# Side-chain replacements in an antibody Fv against Cas2

The starting design was an antibody Fv modelled against a largely helical face of the CRISPR-associated endoribonuclease Cas2 from Alphaproteobacteria. All structures and binding effects described here came from computation, not experiment.

Target: MAYFVVSYDLQDEKDYPELWEEMDRLKAVKCLLSMYLVELNSTAKDVREHLSSYIDQDDRLMVIEFSKKPSYQKALAGTNNWVNPRFN

Starting design: VH: QVQLQQSGAELVKPGASVKLSCTPSGFTFTKFDVQWVKQRPEQGLEWIGRIIPSNGNIKYDPKFQGKATITADTSSNTAYLQLSSLTSEDTAVYYCASEDATDLDKPGPDYWGQGTTVTVSS VL: DIEMTQSPSSLGVSVGEKVTMSCKSSQNHNKNKNRNKYLAWYQQKPGQSPKLLIYWASKRASGVPDRFTGTGSGTDFTLTISSVKAEDLAVYYCQQYYFGPLTFGAGTKLELK

Numbering runs sequentially along each chain, and binder residues carry a VH or VL label. At the start, VH L104 in CDR-H3 lay against target L26, L40, D46 and H50. In CDR-H2, VH I52 touched target K27 and VH K59 paired with target E21. CDR-L3 covered target P17, E18, E21 and Y54, while CDR-L1 reached target S53 and formed a salt bridge to E18. This design was the first baseline.

## VL Y98->P + VL F99->D

In CDR-L3, VL Y98 rested on target E18 and Y54, and VL F99 on target P17, E18 and E21. Replacing both was computed to be about neutral, so the baseline stayed. The proline met target R25, while the aspartate sat near the like charges of target E18 and E21. New salt bridges from VH to target E39 and K27 may have offset that repulsion.

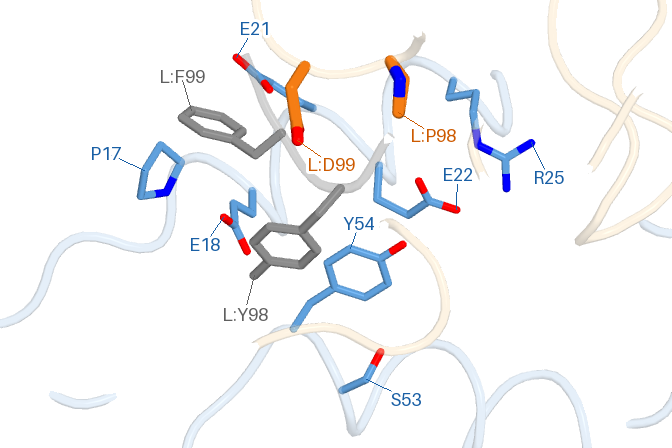
VL Y98->P + VL F99->D near target E18, E21, R25 and Y54, with old side chains gray, new ones orange and target residues blue. Dashes in these pictures mark polar contacts in a single prediction; the text goes by what most predictions agree on, which may be fewer bonds.

## VL K33->H + VL G100->F

VL K33 in CDR-L1 had no consistent partner, whereas the backbone of VL G100 in CDR-L3 hydrogen-bonded to target E21. The pair was computed to be unfavorable. No reliable placement of the Fv emerged, so contacts could not explain the loss.

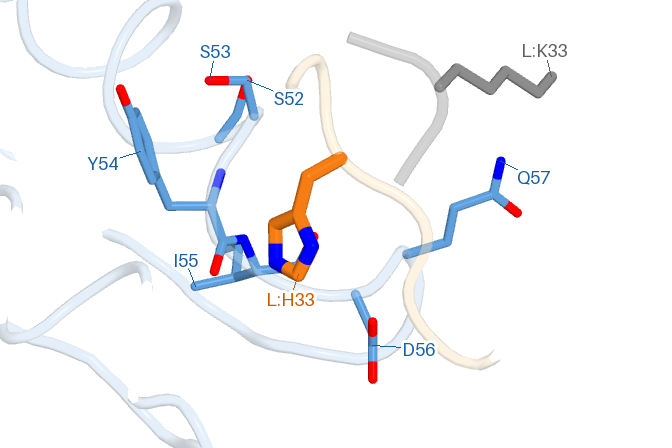
VL K33->H beside target S53, Y54 and D56.

## VH L104->Q

The CDR-H3 leucine lay against target L26, L40, D46 and H50. Glutamine here was computed to be unfavorable. The complex was uncertain, but a polar amide probably made a poor partner for the target's leucines.

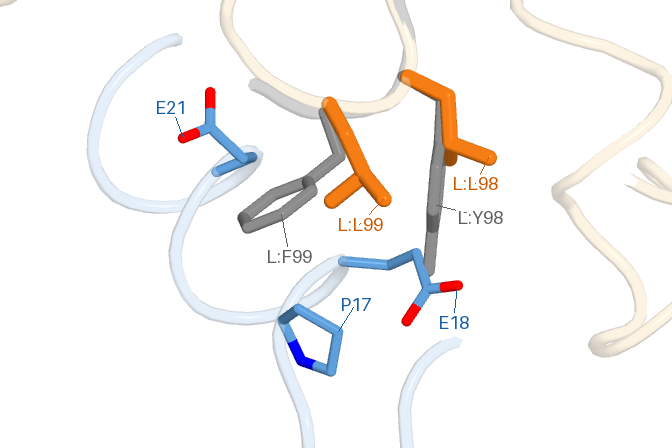
VL Y98->L + VL F99->L near target P17, E18 and E21.

Correction of order: the design VL Y98->L + VL F99->L preceded VH L104->Q. The original VL aromatics covered target P17, E18, E21 and Y54, and exchanging them for leucines was computed to make little difference, leaving the baseline in place. VL L98 had no consistent partner, VL L99 touched only target E18, and VL G100 lost its hydrogen bond to target E21. Neither ring appeared essential in this setting.

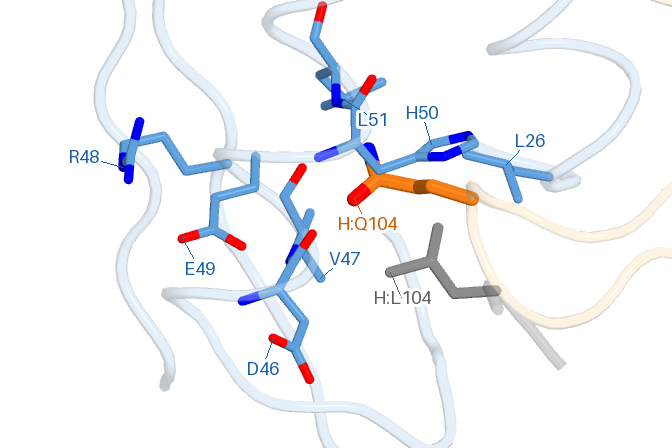
VH L104->Q among target L26, D46, V47 and H50.

## VH L104->P + VL N34->Y

This design replaced the same VH leucine along with VL N34, which grazed target S53 from CDR-L1. It was computed to be unfavorable and gave no dependable binding geometry. Proline may have shortened the hydrophobic reach or bent CDR-H3, though the tyrosine could also have contributed.

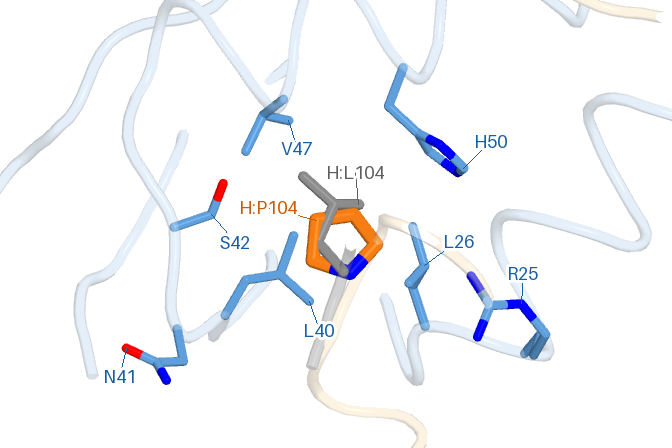
VH L104->P near target L26, L40 and H50.

## VH D33->Y + VL Y38->R

VH D33 in CDR-H1 had no lasting contact, and VL Y38 in CDR-L1 only brushed target H50 and Y54. Together, the replacements were computed to be unfavorable. The model was too uncertain to show why, although both made the Fv more positive against a surface bearing target R25 and K27.

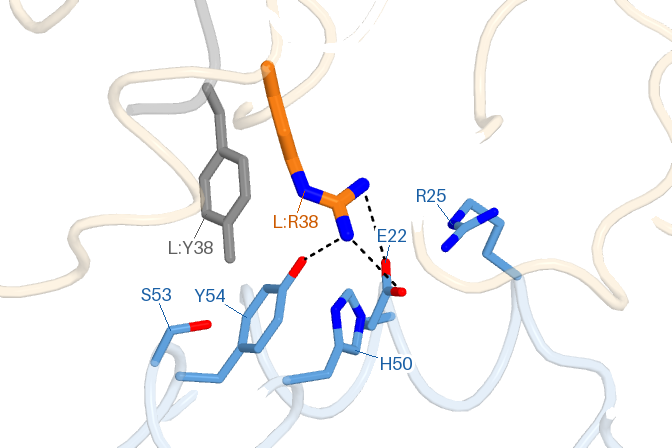
VL Y38->R near target E22, R25, H50 and Y54.

## VH L104->P + VL F99->N

Here the VH leucine beside target L26 and L40 was exchanged together with the VL phenylalanine over target P17, E18 and E21. The computed effect was unfavorable, with the Fv's position unresolved. Since VL F99 had tolerated other replacements, losing the leucine was the likelier cause.

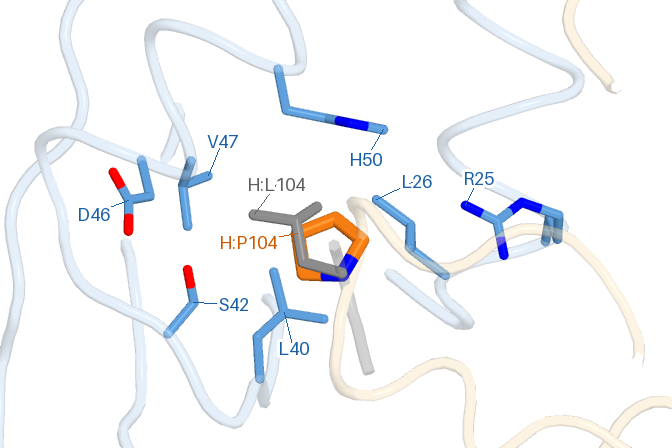
VH L104->P against target L26, L40, D46 and H50.

## VH L104->N

Asparagine alone replaced the leucine on target L26, L40, D46 and H50. This was computed to be unfavorable. No trustworthy structure resulted, but the agreement with glutamine suggested that this patch preferred a nonpolar side chain.

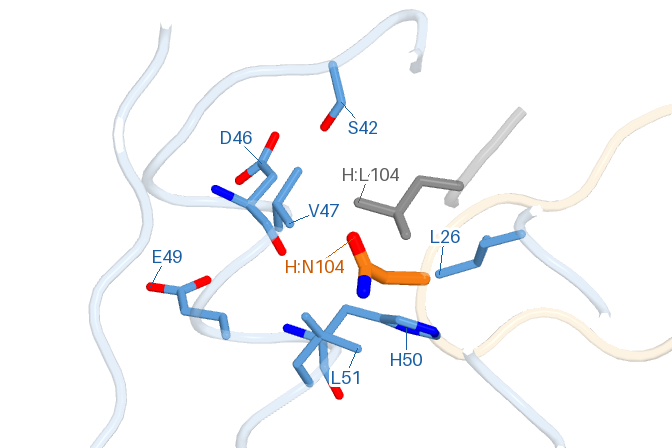
VH L104->N near target L26, D46 and H50.

## VH T30->Y + VL F99->G

VH T30 in CDR-H1 just reached target K27, while VL F99 covered target P17, E18 and E21. The combination was computed to be favorable and became the baseline.

The tyrosine lay on target P85 and R86, and the glycine kept only slight contact with target E21. Elsewhere, VH K31 paired with target E39, VH E99 paired with target K27, and VH T102 settled against target L26. An aromatic ring suits the surfaces of proline and arginine, so the wider VH footprint plausibly helped, although neither replacement was tested alone.

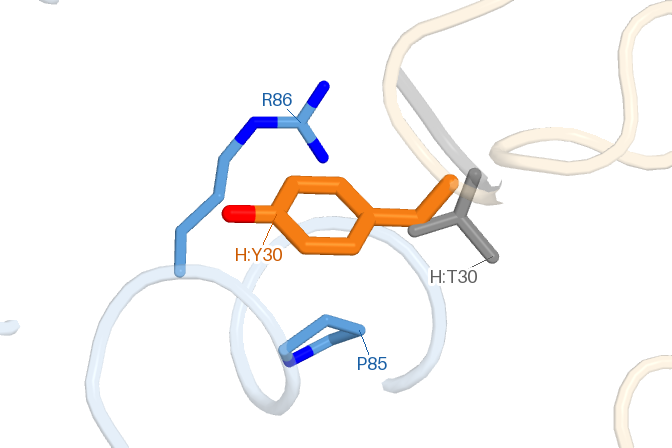
VH T30->Y beside target P85 and R86.

## VH D33->G + VL Y97->N

In the new baseline, VH D33 formed a salt bridge with target K27, and VL Y97 in CDR-L3 skimmed target R25. Their replacement was computed to be strongly unfavorable. No clear binding mode remained. Removing a carboxylate from beside target K27 was a plausible cost, but could not be separated from losing the tyrosine.

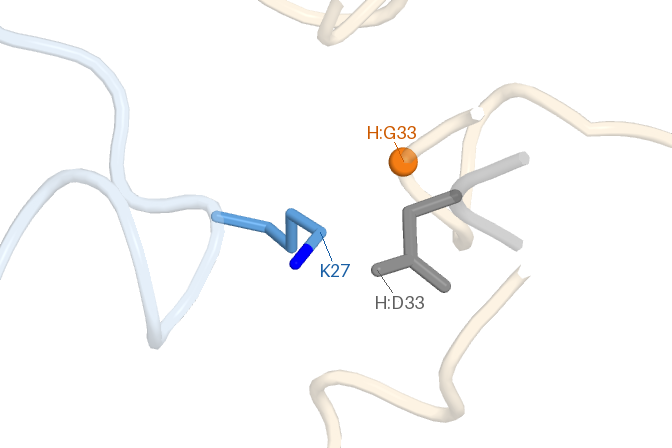
VH D33->G beside target K27.

## VH L104->P + VL R35->G

VH L104 now touched target L26, S42, D46, V47 and H50 and made a backbone hydrogen bond to R25. VL R35 in CDR-L1 lay along target E18 and Y54, pairing with the glutamate. This design was computed to be markedly unfavorable and could not be placed reliably. It probably weakened a hydrophobic anchor and a charge pair at once.

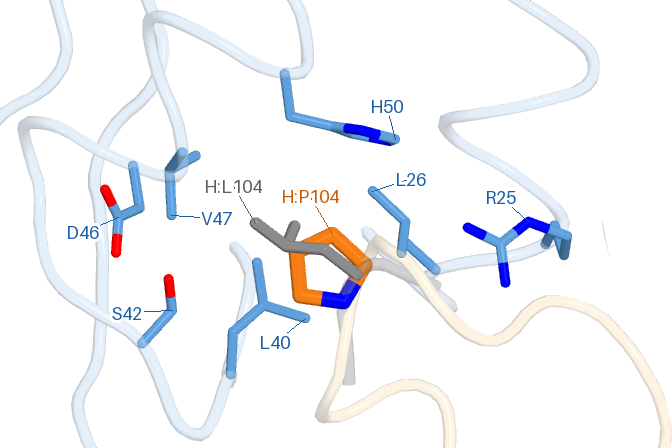
VH L104->P among target R25, L26, S42, V47 and H50.

## VH S54->Q + VL N32->W

VH S54 in CDR-H2 lightly touched target G78, N81 and W82, while VL N32 in CDR-L1 hydrogen-bonded to target S53. The larger side chains were computed to be unfavorable. With the geometry unresolved, crowding and lost hydrogen bonding remained only possible explanations.

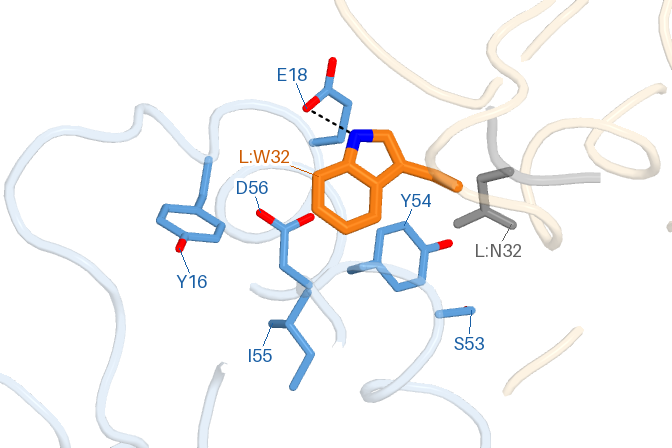
VL N32->W near target E18, S53 and Y54.

## VH S54->K + VH K106->F

The same VH serine, at the edge of target N81 and W82, was replaced along with VH K106, whose CDR-H3 backbone bonded to target R25. The result was computed to be strongly unfavorable, and no convincing complex formed. A backbone bond need not depend on its side chain, so the old contacts left the cause unclear.

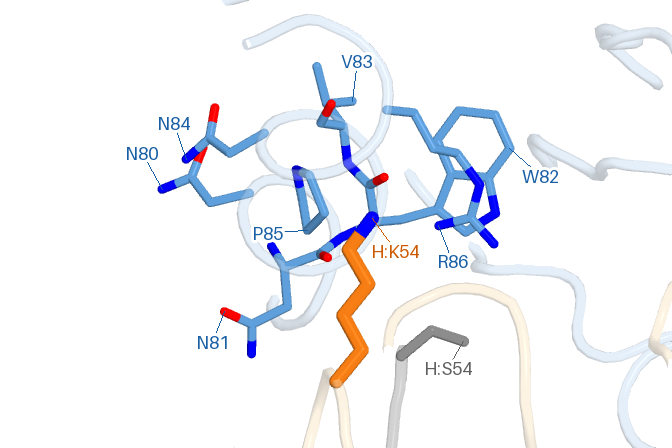
VH S54->K near target N81, W82 and R86.

## VL G100->Y

By this stage VL G100 made only marginal contact with target E21. Tyrosine was computed to be favorable and was carried into the baseline. It only grazed target D24 and R25, but VL K31 and VL N32 gained backbone hydrogen bonds to target E18, and VL Y38 bonded to target R25. The benefit may therefore have come partly from reseating VL.

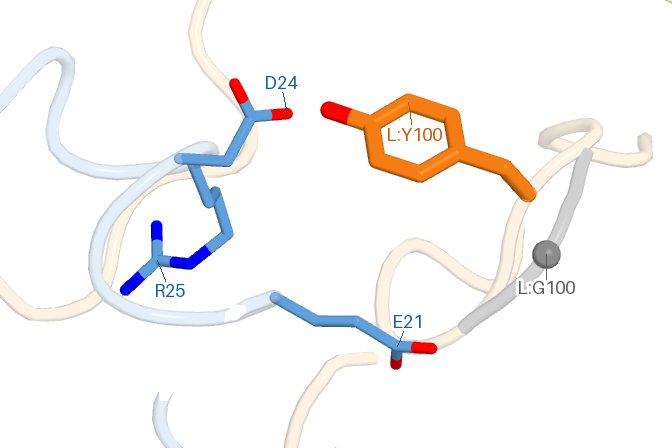
VL G100->Y beside target E21, D24 and R25.

## VH D103->V + VH L104->D

In CDR-H3, VH D103 hydrogen-bonded to target N41, and VH L104 contacted target R25, L26, S42, D46 and H50. Reversing their acidic and nonpolar characters was computed to be highly unfavorable. The new arrangement was uncertain, but valine cannot make a side-chain hydrogen bond, and the aspartate would probably have faced both the nonpolar target L26 and the like charge of D46.

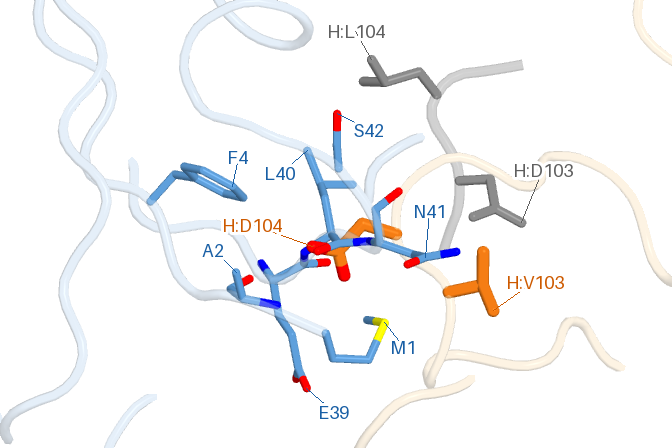
VH D103->V + VH L104->D near target L40, N41 and S42.

## VL R35->L

VL R35 rested on target E18 and Y54 and formed salt bridges with target E18 and E21. Leucine was computed to be strongly unfavorable. It preserved the packing but lost the charge pairing, and CDR-H3 contacts shifted, with VH T102 leaving target L26 and losing its bond to K27. In this baseline, positive charge beside the acidic helix seemed to matter more than packing alone.

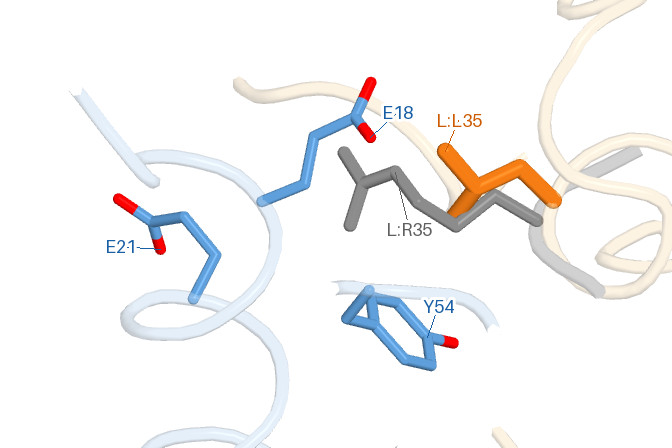
VL R35->L beside target E18, E21 and Y54.

## VH K31->R + VL G99->L

VH K31 in CDR-H1 now only brushed target K27, E39 and R86, and VL G99 had no regular partner. Computed to be favorable, this pair became the baseline.

The arginine formed a salt bridge with target E39, lay against M1 and made a backbone hydrogen bond to K27, while the leucine covered target E21. VH F29 reached target P85, VH K59 paired with target E21, and VL N32 bonded to target Y54, although CDR-L1 lost backbone-mediated bonds with target E18 and S53. Arginine's reach and leucine's added surface could each have helped.

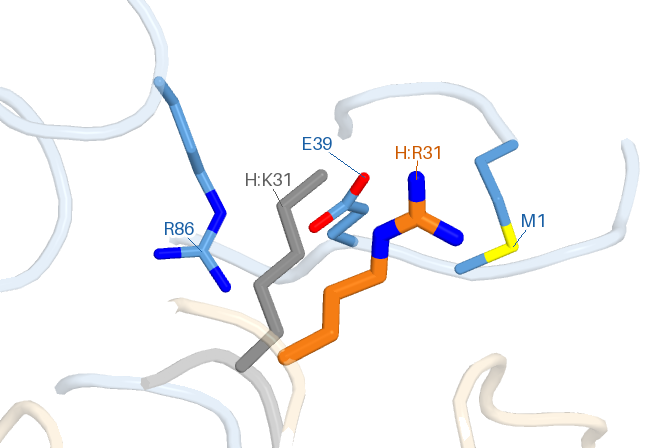
VH K31->R near target M1, E39 and R86.

## VL N34->R + VL Y38->R

VL N34 scarcely met target S53, whereas VL Y38 hydrogen-bonded to target E22, H50 and Y54 and leaned on E22 and R25. The arginines were computed to be strongly unfavorable. Both bonded to target H50, and VL R38 paired with target E22, but it also approached the positive target R25. Meanwhile, VH D33 and VH K59 lost their salt bridges to target K27 and E21, respectively. Repulsion and these distant losses probably outweighed the local gains.

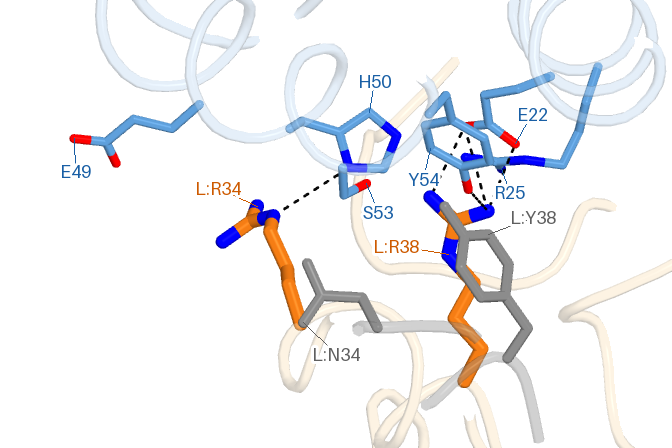
VL N34->R + VL Y38->R near target E22, R25, H50 and Y54.

## The final design and what Cas2 favored

The best design carried VH T30->Y + VH K31->R + VL F99->L + VL G100->Y. It was computed to be far more favorable than the start, with moderate confidence in its predicted interface.

Final design: VH: QVQLQQSGAELVKPGASVKLSCTPSGFTFYRFDVQWVKQRPEQGLEWIGRIIPSNGNIKYDPKFQGKATITADTSSNTAYLQLSSLTSEDTAVYYCASEDATDLDKPGPDYWGQGTTVTVSS VL: DIEMTQSPSSLGVSVGEKVTMSCKSSQNHNKNKNRNKYLAWYQQKPGQSPKLLIYWASKRASGVPDRFTGTGSGTDFTLTISSVKAEDLAVYYCQQYYLYPLTFGAGTKLELK

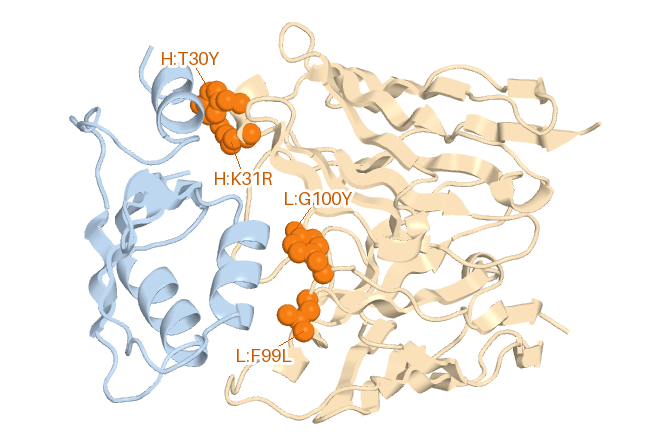
The whole final complex, with the target pale blue, the binder pale orange and the side chains that differ from the start as orange spheres.

The predictions favored a hydrophobic anchor surrounded by matched charges. Leucine at VH 104 lay on target L26 and H50, and every design placing an amide, an acid or proline there fared worse. Target K27 was met by acids at VH 33 and VH 99, and target E39 by arginine at VH 31. Basic VH R50 and VH K59 faced the acidic patch at target E21 and D24. Arginine was also strongly preferred to leucine at VL 35, although its salt bridges did not persist in the final model.

Around this core, the favored designs had tyrosine at VH 30 over target P85 and R86, at VL 100 along target E21, D24 and R25, and at VL 38 within hydrogen-bonding reach of target E22, H50 and Y54. VL 99 was comparatively permissive. The predictions argued against disturbing the CDR-H3 leucine or stripping the charged partners of target K27 and E18, and, less directly, against placing arginine at VL 38 beside target R25.